# An antibody Fv against a topoisomerase zinc finger domain

This site asks a binder to meet charged, polar and oily surfaces within a small area, much of it on loops. Basic side chains and an aspartate lie among prolines, cysteines and aromatic rings, so a partner has to cover nonpolar surface without stranding polar groups. The target is a bacterial type IA DNA topoisomerase zinc finger domain-containing protein, possibly just one domain of it. All structures and binding effects here are model predictions, and experiments might show otherwise.

Target sequence: MTETCDKCGGPMKVKRGRFGKFLACANYPQCKSVKPLTTGVACPEPGCTGQLTSRRTKRGKAFYSCSRYPDCKYAIWNKPVKQKCDGCGAPFLVEKYTKAKGAHLACPKCKWEPPKAGEAKP

Starting Fv: VH: EVKLVESGGGLVKPGGSLKLSCTASGISSLPFLMSWVRQIPEKRLEWVASIRDSGYAFYPDSVKGRFTISRDNVRNILYLQMSSLRSEDTALYYCARLHDDGYWGQGTLVTVSS VL: DIVMTQAAFSNPVTLGTSASISCRSTKSLLDLPEDTFLYWYLQKPGQSPQLLIYQASNRASGVPDRFSSSGSGTDFTLRISRVEAEDVGVYYCAQLYEYPYTFGGGTKLEIK

Numbering runs sequentially along each chain and follows no antibody scheme. Binder residues are marked HC (heavy chain) or LC (light chain), and unmarked residues belong to the target. Each design is made from, and compared with, the incumbent, the best design so far.

## The light-chain loops

The first replacement is LC P33T, in CDR-L1, where the proline rests against Phe63 on a target strand. With this variant, interaction with the target is predicted to be essentially unaffected. Threonine keeps Phe63 and both touches and hydrogen-bonds to Tyr69, while LC Glu34 reaches Thr57 and LC Phe37 reaches Pro70. The added contacts bring no evident benefit, and the starting design remains the incumbent.

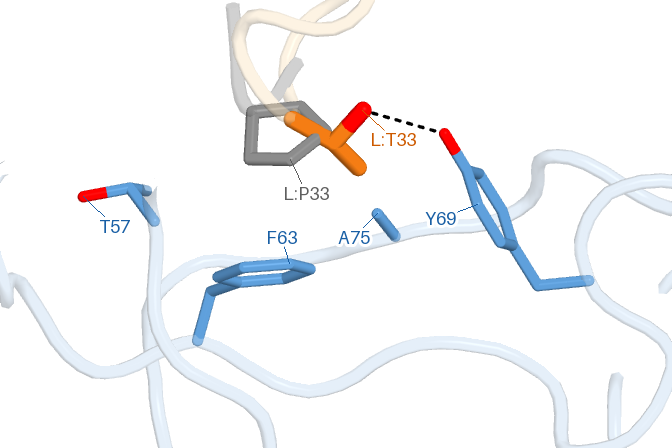
LC P33T near Thr57, Phe63, Tyr69 and Ala75, with the old side chain gray, the new one orange and target residues blue. In every panel, a dashed line is a polar contact in that particular model; the description keeps to bonds found in a majority of the models.

LC Y101H changes a CDR-L3 tyrosine that has no steady contact with the target. Predicted binding holds. Histidine finds no lasting partner either, which probably explains the indifference, and the tyrosine stays.

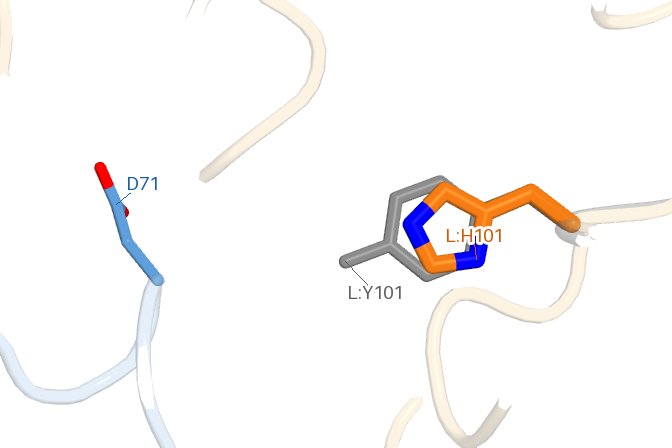
LC Y101H, with the target's Asp71.

## CDR-H2 and the Pro46 loop

HC Y56R replaces a tyrosine that lies against Pro46 and Gly47. Predicted binding goes down, and the replacement is dropped. The complex cannot be modelled with confidence, so there are no new contacts to interpret. Proline and glycine offer a shallow surface that suits a flat ring, and a flexible, charged arginine is plausibly a poor substitute.

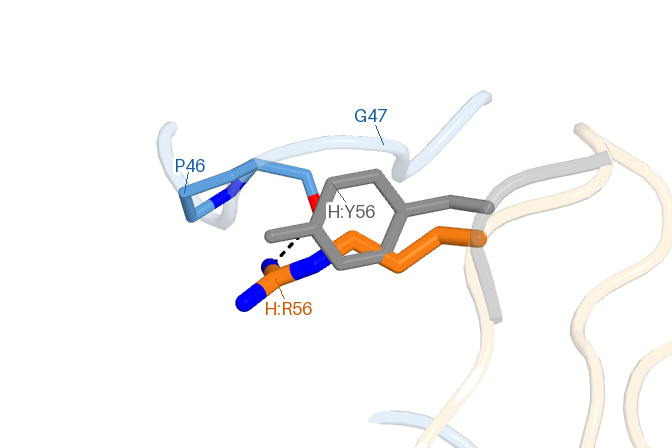
HC Y56R, with Pro46 and Gly47.

## CDR-L1 around Tyr69

LC D35S shortens an aspartate that touches Tyr69 and hydrogen-bonds to it. When it is introduced into the incumbent, computed binding is left essentially unchanged. Serine loses the packing but keeps the hydrogen bond, suggesting that a polar partner matters more here than a negative charge. Aspartate is retained.

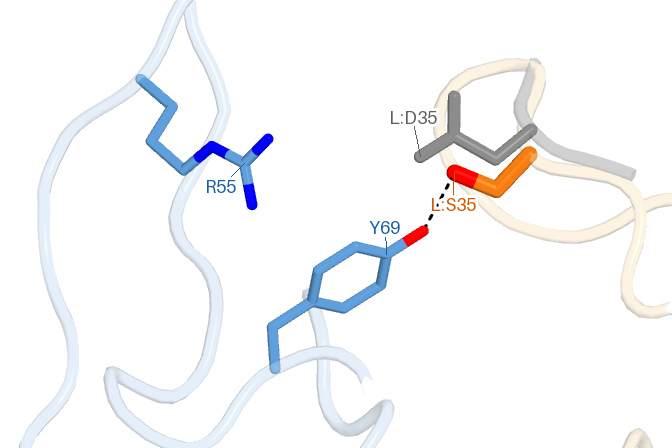
LC D35S, with Arg55 and Tyr69.

LC P33H returns to the proline that sits on Phe63. Grafting it onto the incumbent improves the predicted grip on the target, and this design becomes the incumbent. Histidine spans Phe63, Ser65, Tyr69 and Lys73 and forms a hydrogen bond with Ser65. Nearby, LC Leu32 gains Phe63, LC Glu34 gains Thr57, and LC Asp31 trades its salt bridge with Lys73 for simple packing. A polar ring can lie among aromatic neighbours while satisfying a hydroxyl, and its longer reach may be what threonine lacks.

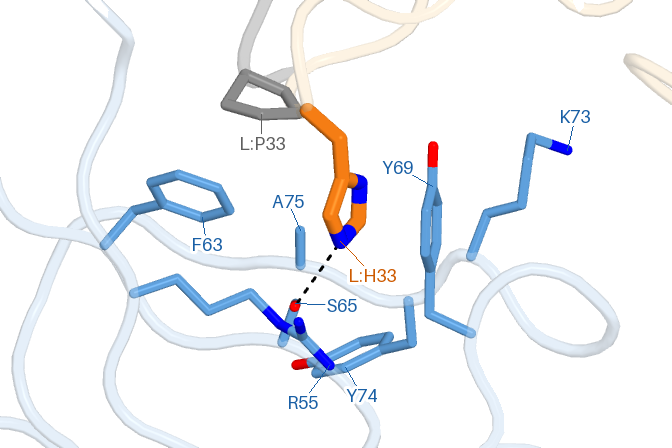
LC P33H, with target residues including Phe63, Ser65, Tyr69 and Lys73.

LC F37M removes a CDR-L1 ring that now contacts Tyr69, Pro70 and Lys73. The modelled interaction is much the same under this variant. Methionine touches only Lys73, and LC His33 loses packing against Ser65 and Lys73. Meanwhile LC Asp31 moves from Lys73 to touch and hydrogen-bond to Tyr69, and HC Arg52 picks up Cys48. These shifts may offset one another, and phenylalanine stays.

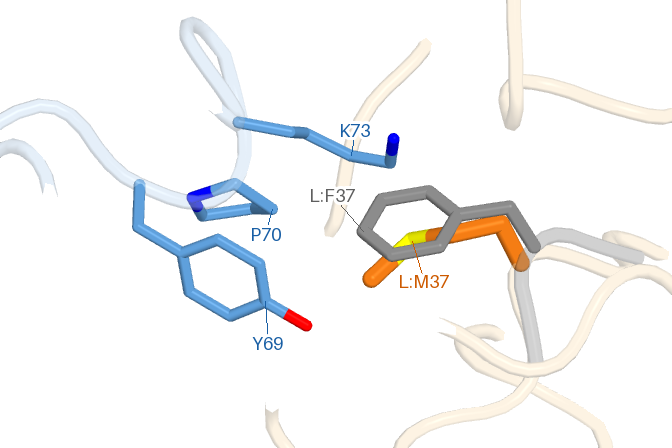
LC F37M, with Tyr69, Pro70 and Lys73.

## The loop carrying Asp71 and Lys73

HC R97F, in CDR-H3, replaces the arginine that forms a salt bridge with Asp71. Predicted binding worsens, so arginine is kept. Phenylalanine makes no steady target contact. HC Leu33 also loses both its backbone hydrogen bond and its packing with Asp71, and HC Phe32 leaves Cys48. A few new light-chain contacts do not compensate. The likely explanation is that the charge pair holds Asp71 where the neighbouring backbone can engage it, which a nonpolar ring cannot do.

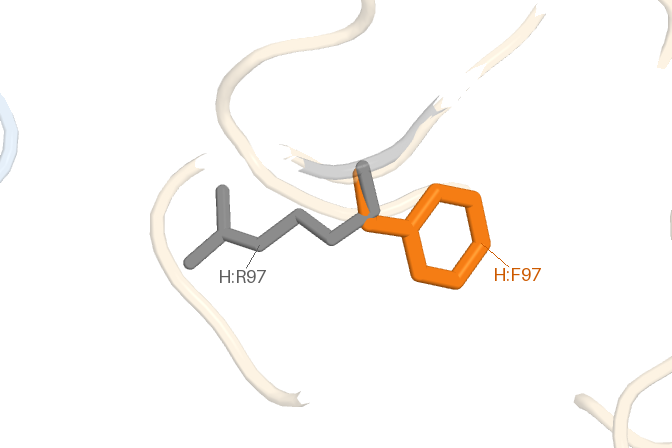
HC R97F, with the old binder laid onto the new pose and no target residue close enough to be drawn.

LC Y97L alters a CDR-L3 residue that leans on Lys73 and hydrogen-bonds to it through the binder's backbone. Expected binding stays put, and the replacement is not carried forward. Leucine gives up the packing but preserves the backbone bond. LC Leu96 adds another backbone bond to Lys73, while LC Asp31 shifts to Tyr69. The ring seems dispensable, perhaps because the main chain supplies the useful interaction.

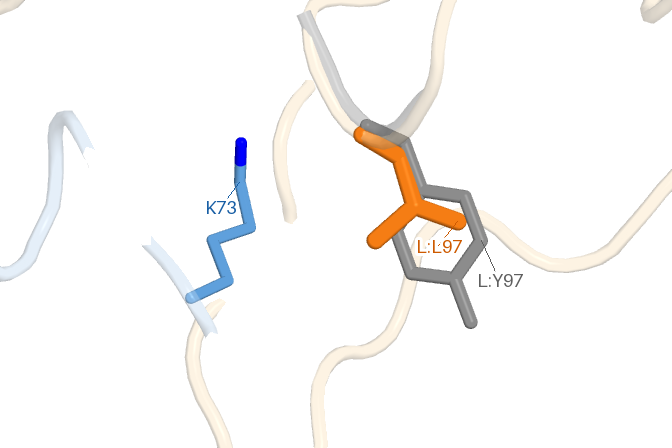
LC Y97L, with Lys73.

LC D31Y puts a ring in place of the CDR-L1 aspartate that rests against Lys73. Introducing it leaves predicted binding about where it was. Tyrosine covers Tyr69 and Lys73 and hydrogen-bonds to the Lys73 backbone, and LC Leu96 also bonds to Lys73. However, LC Leu32 loses Ala75, and LC His33 loses Phe63 and its bond to Ser65. The larger residue appears to gain contacts at its neighbours' expense, and the incumbent stands.

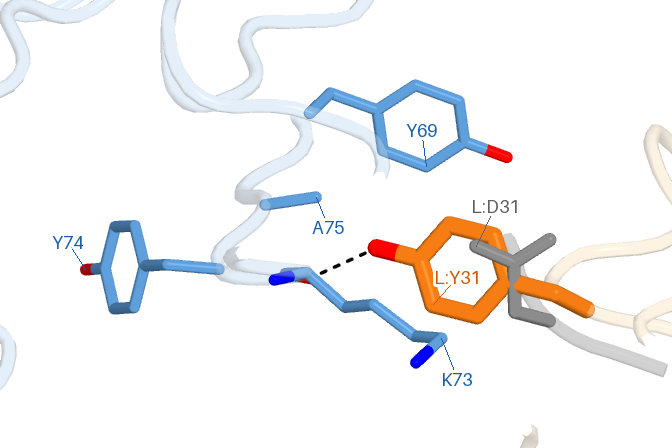
LC D31Y, with Tyr69, Lys73, Tyr74 and Ala75.

## Aromatic contacts at Pro46 and Pro70

The next design combines HC Y56S with LC F37Y. The old HC tyrosine covers Pro46 and Gly47, and the old LC phenylalanine meets Tyr69, Pro70 and Lys73. Together the replacements greatly loosen the predicted grip, and neither is kept. No reliable arrangement of the complex emerges. Loss of the HC Tyr56 ring is a reasonable suspect, given the similar result with arginine. The added hydroxyl at LC 37 could also interfere, and this design cannot separate the two.

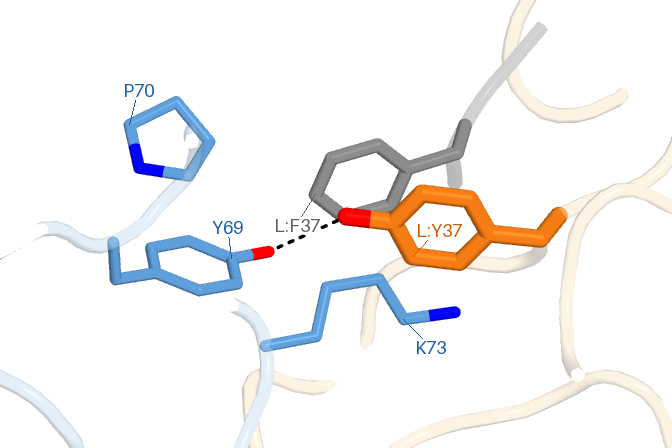
LC F37Y, with Tyr69, Pro70 and Lys73.

LC F37L changes that same phenylalanine alone, again removing the ring from Tyr69, Pro70 and Lys73. Interaction with the target is predicted to be largely unaffected. Like methionine, leucine touches only Lys73, and LC Asp31 again moves over to Tyr69, while LC His33 loses Lys73. A smaller nonpolar side chain seems sufficient, possibly because the aspartate takes over at Tyr69. The incumbent is unchanged.

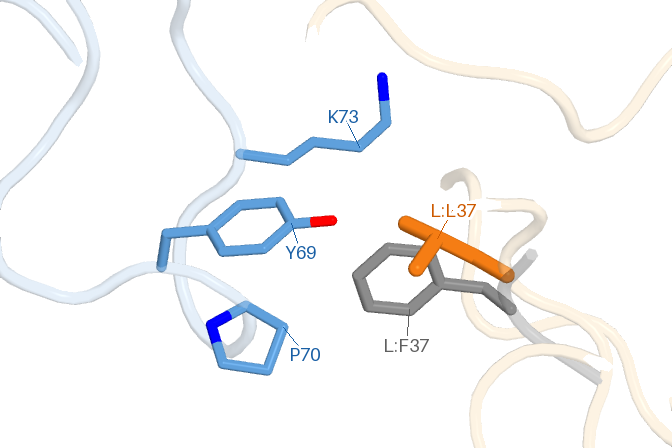
LC F37L, with Tyr69, Pro70 and Lys73.

## CDR-L1 from Trp77 to Tyr69

LC L32M replaces a leucine that sits against Phe63, Ala75 and Trp77. Computed binding improves, making this design the incumbent. Methionine keeps all three contacts and adds Ile76, which the leucine touches in the starting design but not in the LC His33 design. A longer, unbranched side chain can probably follow this hydrophobic patch more closely, and its polarizable sulfur suits aromatic neighbours.

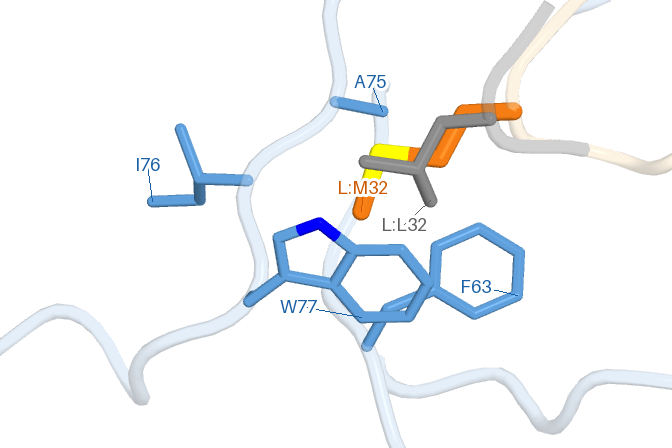
LC L32M, with Phe63, Ala75, Ile76 and Trp77.

LC D35L exchanges the aspartate that hydrogen-bonds to Tyr69 for a nonpolar residue of similar size. Predicted binding goes down, and aspartate stays. Leucine touches Tyr69 but cannot hydrogen-bond through its side chain. LC Asp31 leaves Lys73 and bonds to Tyr69, yet this does not rescue the design. Since serine keeps the bond and is tolerated, LC 35 itself probably needs to be polar.

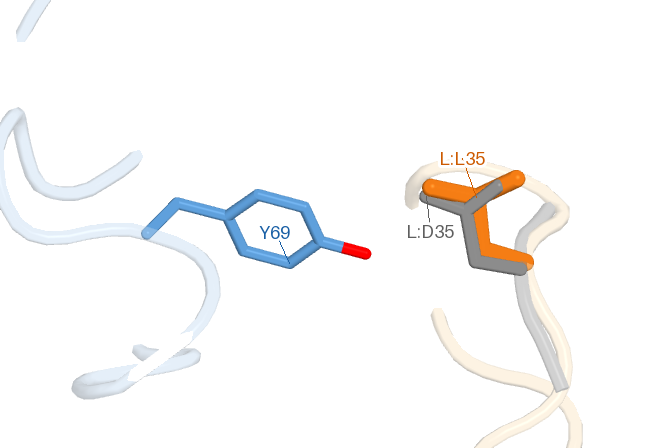
LC D35L, with Tyr69.

LC F37M is now tried alongside LC Met32, with the phenylalanine still contacting Tyr69, Pro70 and Lys73. Modelled binding is again essentially unchanged, and the replacement is not adopted. Methionine keeps only Lys73, LC Asp31 switches to Tyr69, LC His33 reaches Arg55, and LC Tyr97 loses its packing against Lys73. The repeat supports the view that this corner can rearrange at little cost.

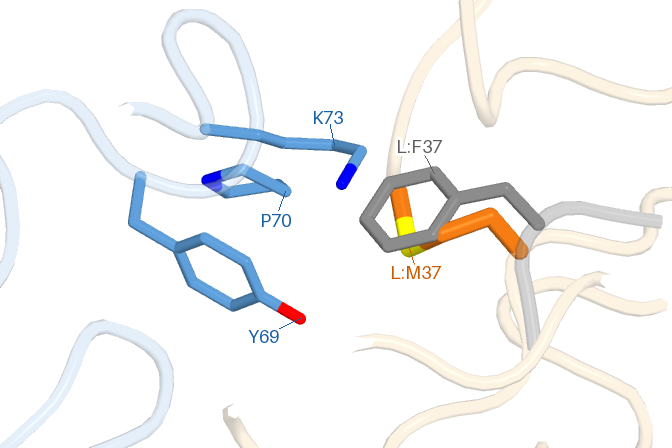
LC F37M, with Tyr69, Pro70 and Lys73.

LC H33I replaces the histidine that contacts Phe63, Ser65, Tyr69 and Lys73 and bonds to Ser65. Grafting it onto the incumbent loosens the predicted grip, so histidine stays. Isoleucine retains Phe63 and Tyr69 but neither Ser65 nor Lys73. Among other shifts, LC Met32 loses Phe63 and LC Glu34 loses Thr57. Proline, threonine and isoleucine all miss Ser65 and Lys73, which points to histidine's combination of reach and polarity. The Ser65 bond alone is an unlikely explanation, since LC D31Y loses it without a net penalty.

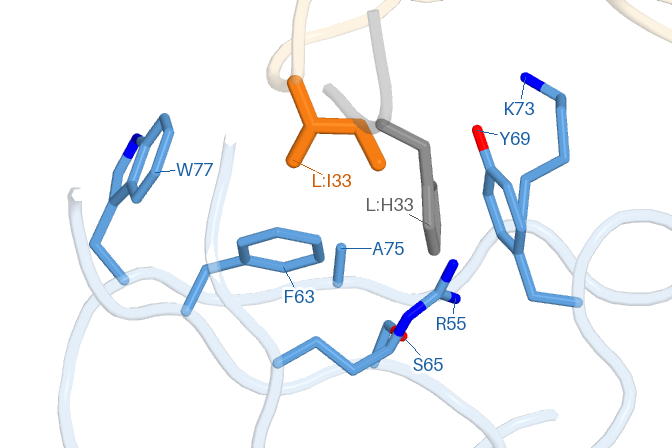
LC H33I, with target residues including Phe63, Ser65, Tyr69 and Lys73.

## The heavy chain at Arg68 and Pro70

HC F32H and HC D100N are made together. The CDR-H1 phenylalanine contacts Cys48, Arg68 and Asp71, while the CDR-H3 aspartate only grazes Pro70. Under this variant, interaction with the target is predicted to be favoured, and it becomes the incumbent. Histidine touches only Arg68, and asparagine remains at the fringe of Pro70. In CDR-H2, HC Arg52 gains packing against Gly47 and Cys48, and HC Asp53 gains packing against Thr49 but loses its salt bridge with Arg68.

The smaller ring may let CDR-H2 settle closer, or removing a negative charge may ease repulsion from Asp71. The contacts do not clearly explain the gain, and neither replacement can be credited alone.

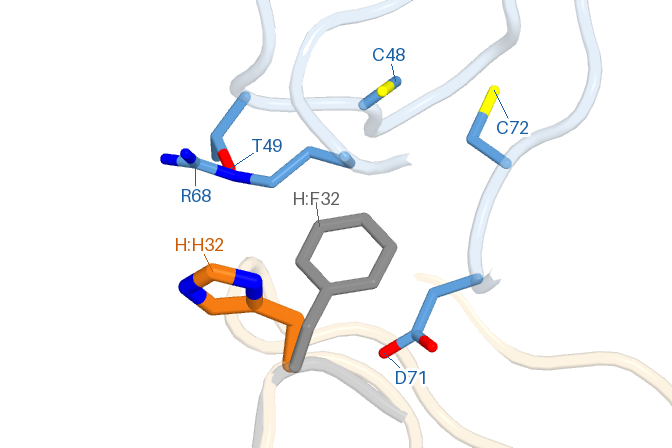
HC F32H, with Cys48, Thr49, Arg68, Asp71 and Cys72.

## The assembled interface

The best design carries LC P33H, LC L32M, HC F32H and HC D100N. It is predicted to bind far better than the starting design, and its interface is modelled with confidence.

Final Fv: VH: EVKLVESGGGLVKPGGSLKLSCTASGISSLPHLMSWVRQIPEKRLEWVASIRDSGYAFYPDSVKGRFTISRDNVRNILYLQMSSLRSEDTALYYCARLHNDGYWGQGTLVTVSS VL: DIVMTQAAFSNPVTLGTSASISCRSTKSLLDMHEDTFLYWYLQKPGQSPQLLIYQASNRASGVPDRFSSSGSGTDFTLRISRVEAEDVGVYYCAQLYEYPYTFGGGTKLEIK

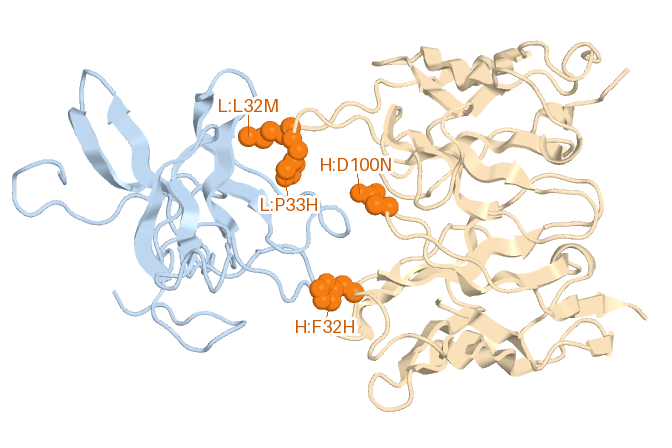
The whole final complex, with the target pale blue, the binder pale orange and side chains that differ from the start shown as orange spheres.

## What this target wants from a binder

On the heavy chain, the predictions favour a positive residue at HC 97 to pair with Asp71, supported by the HC Leu33 backbone, and a tyrosine ring at HC 56 over Pro46 and Gly47. HC 52 to 54 hydrogen-bond to that loop and Thr49, though they are untested. HC His32 and HC Asn100 are supported only as a pair.

On the light chain, the predictions favour a flexible hydrophobe at LC 32 across Phe63, Ala75, Ile76 and Trp77, a polar ring at LC 33 reaching Ser65 and Lys73, and a hydrogen-bonding partner for Tyr69 at LC 35. LC 31, 97 and 101 tolerate the replacements tried, and LC 37 accepts methionine or leucine.

The predictions argue against arginine at HC 56, combining HC Ser56 with LC Tyr37, and putting purely nonpolar side chains in place of HC Arg97, LC His33 or LC Asp35. Extra contacts alone are a poor guide, so each replacement should also be judged by what its neighbours gain or lose.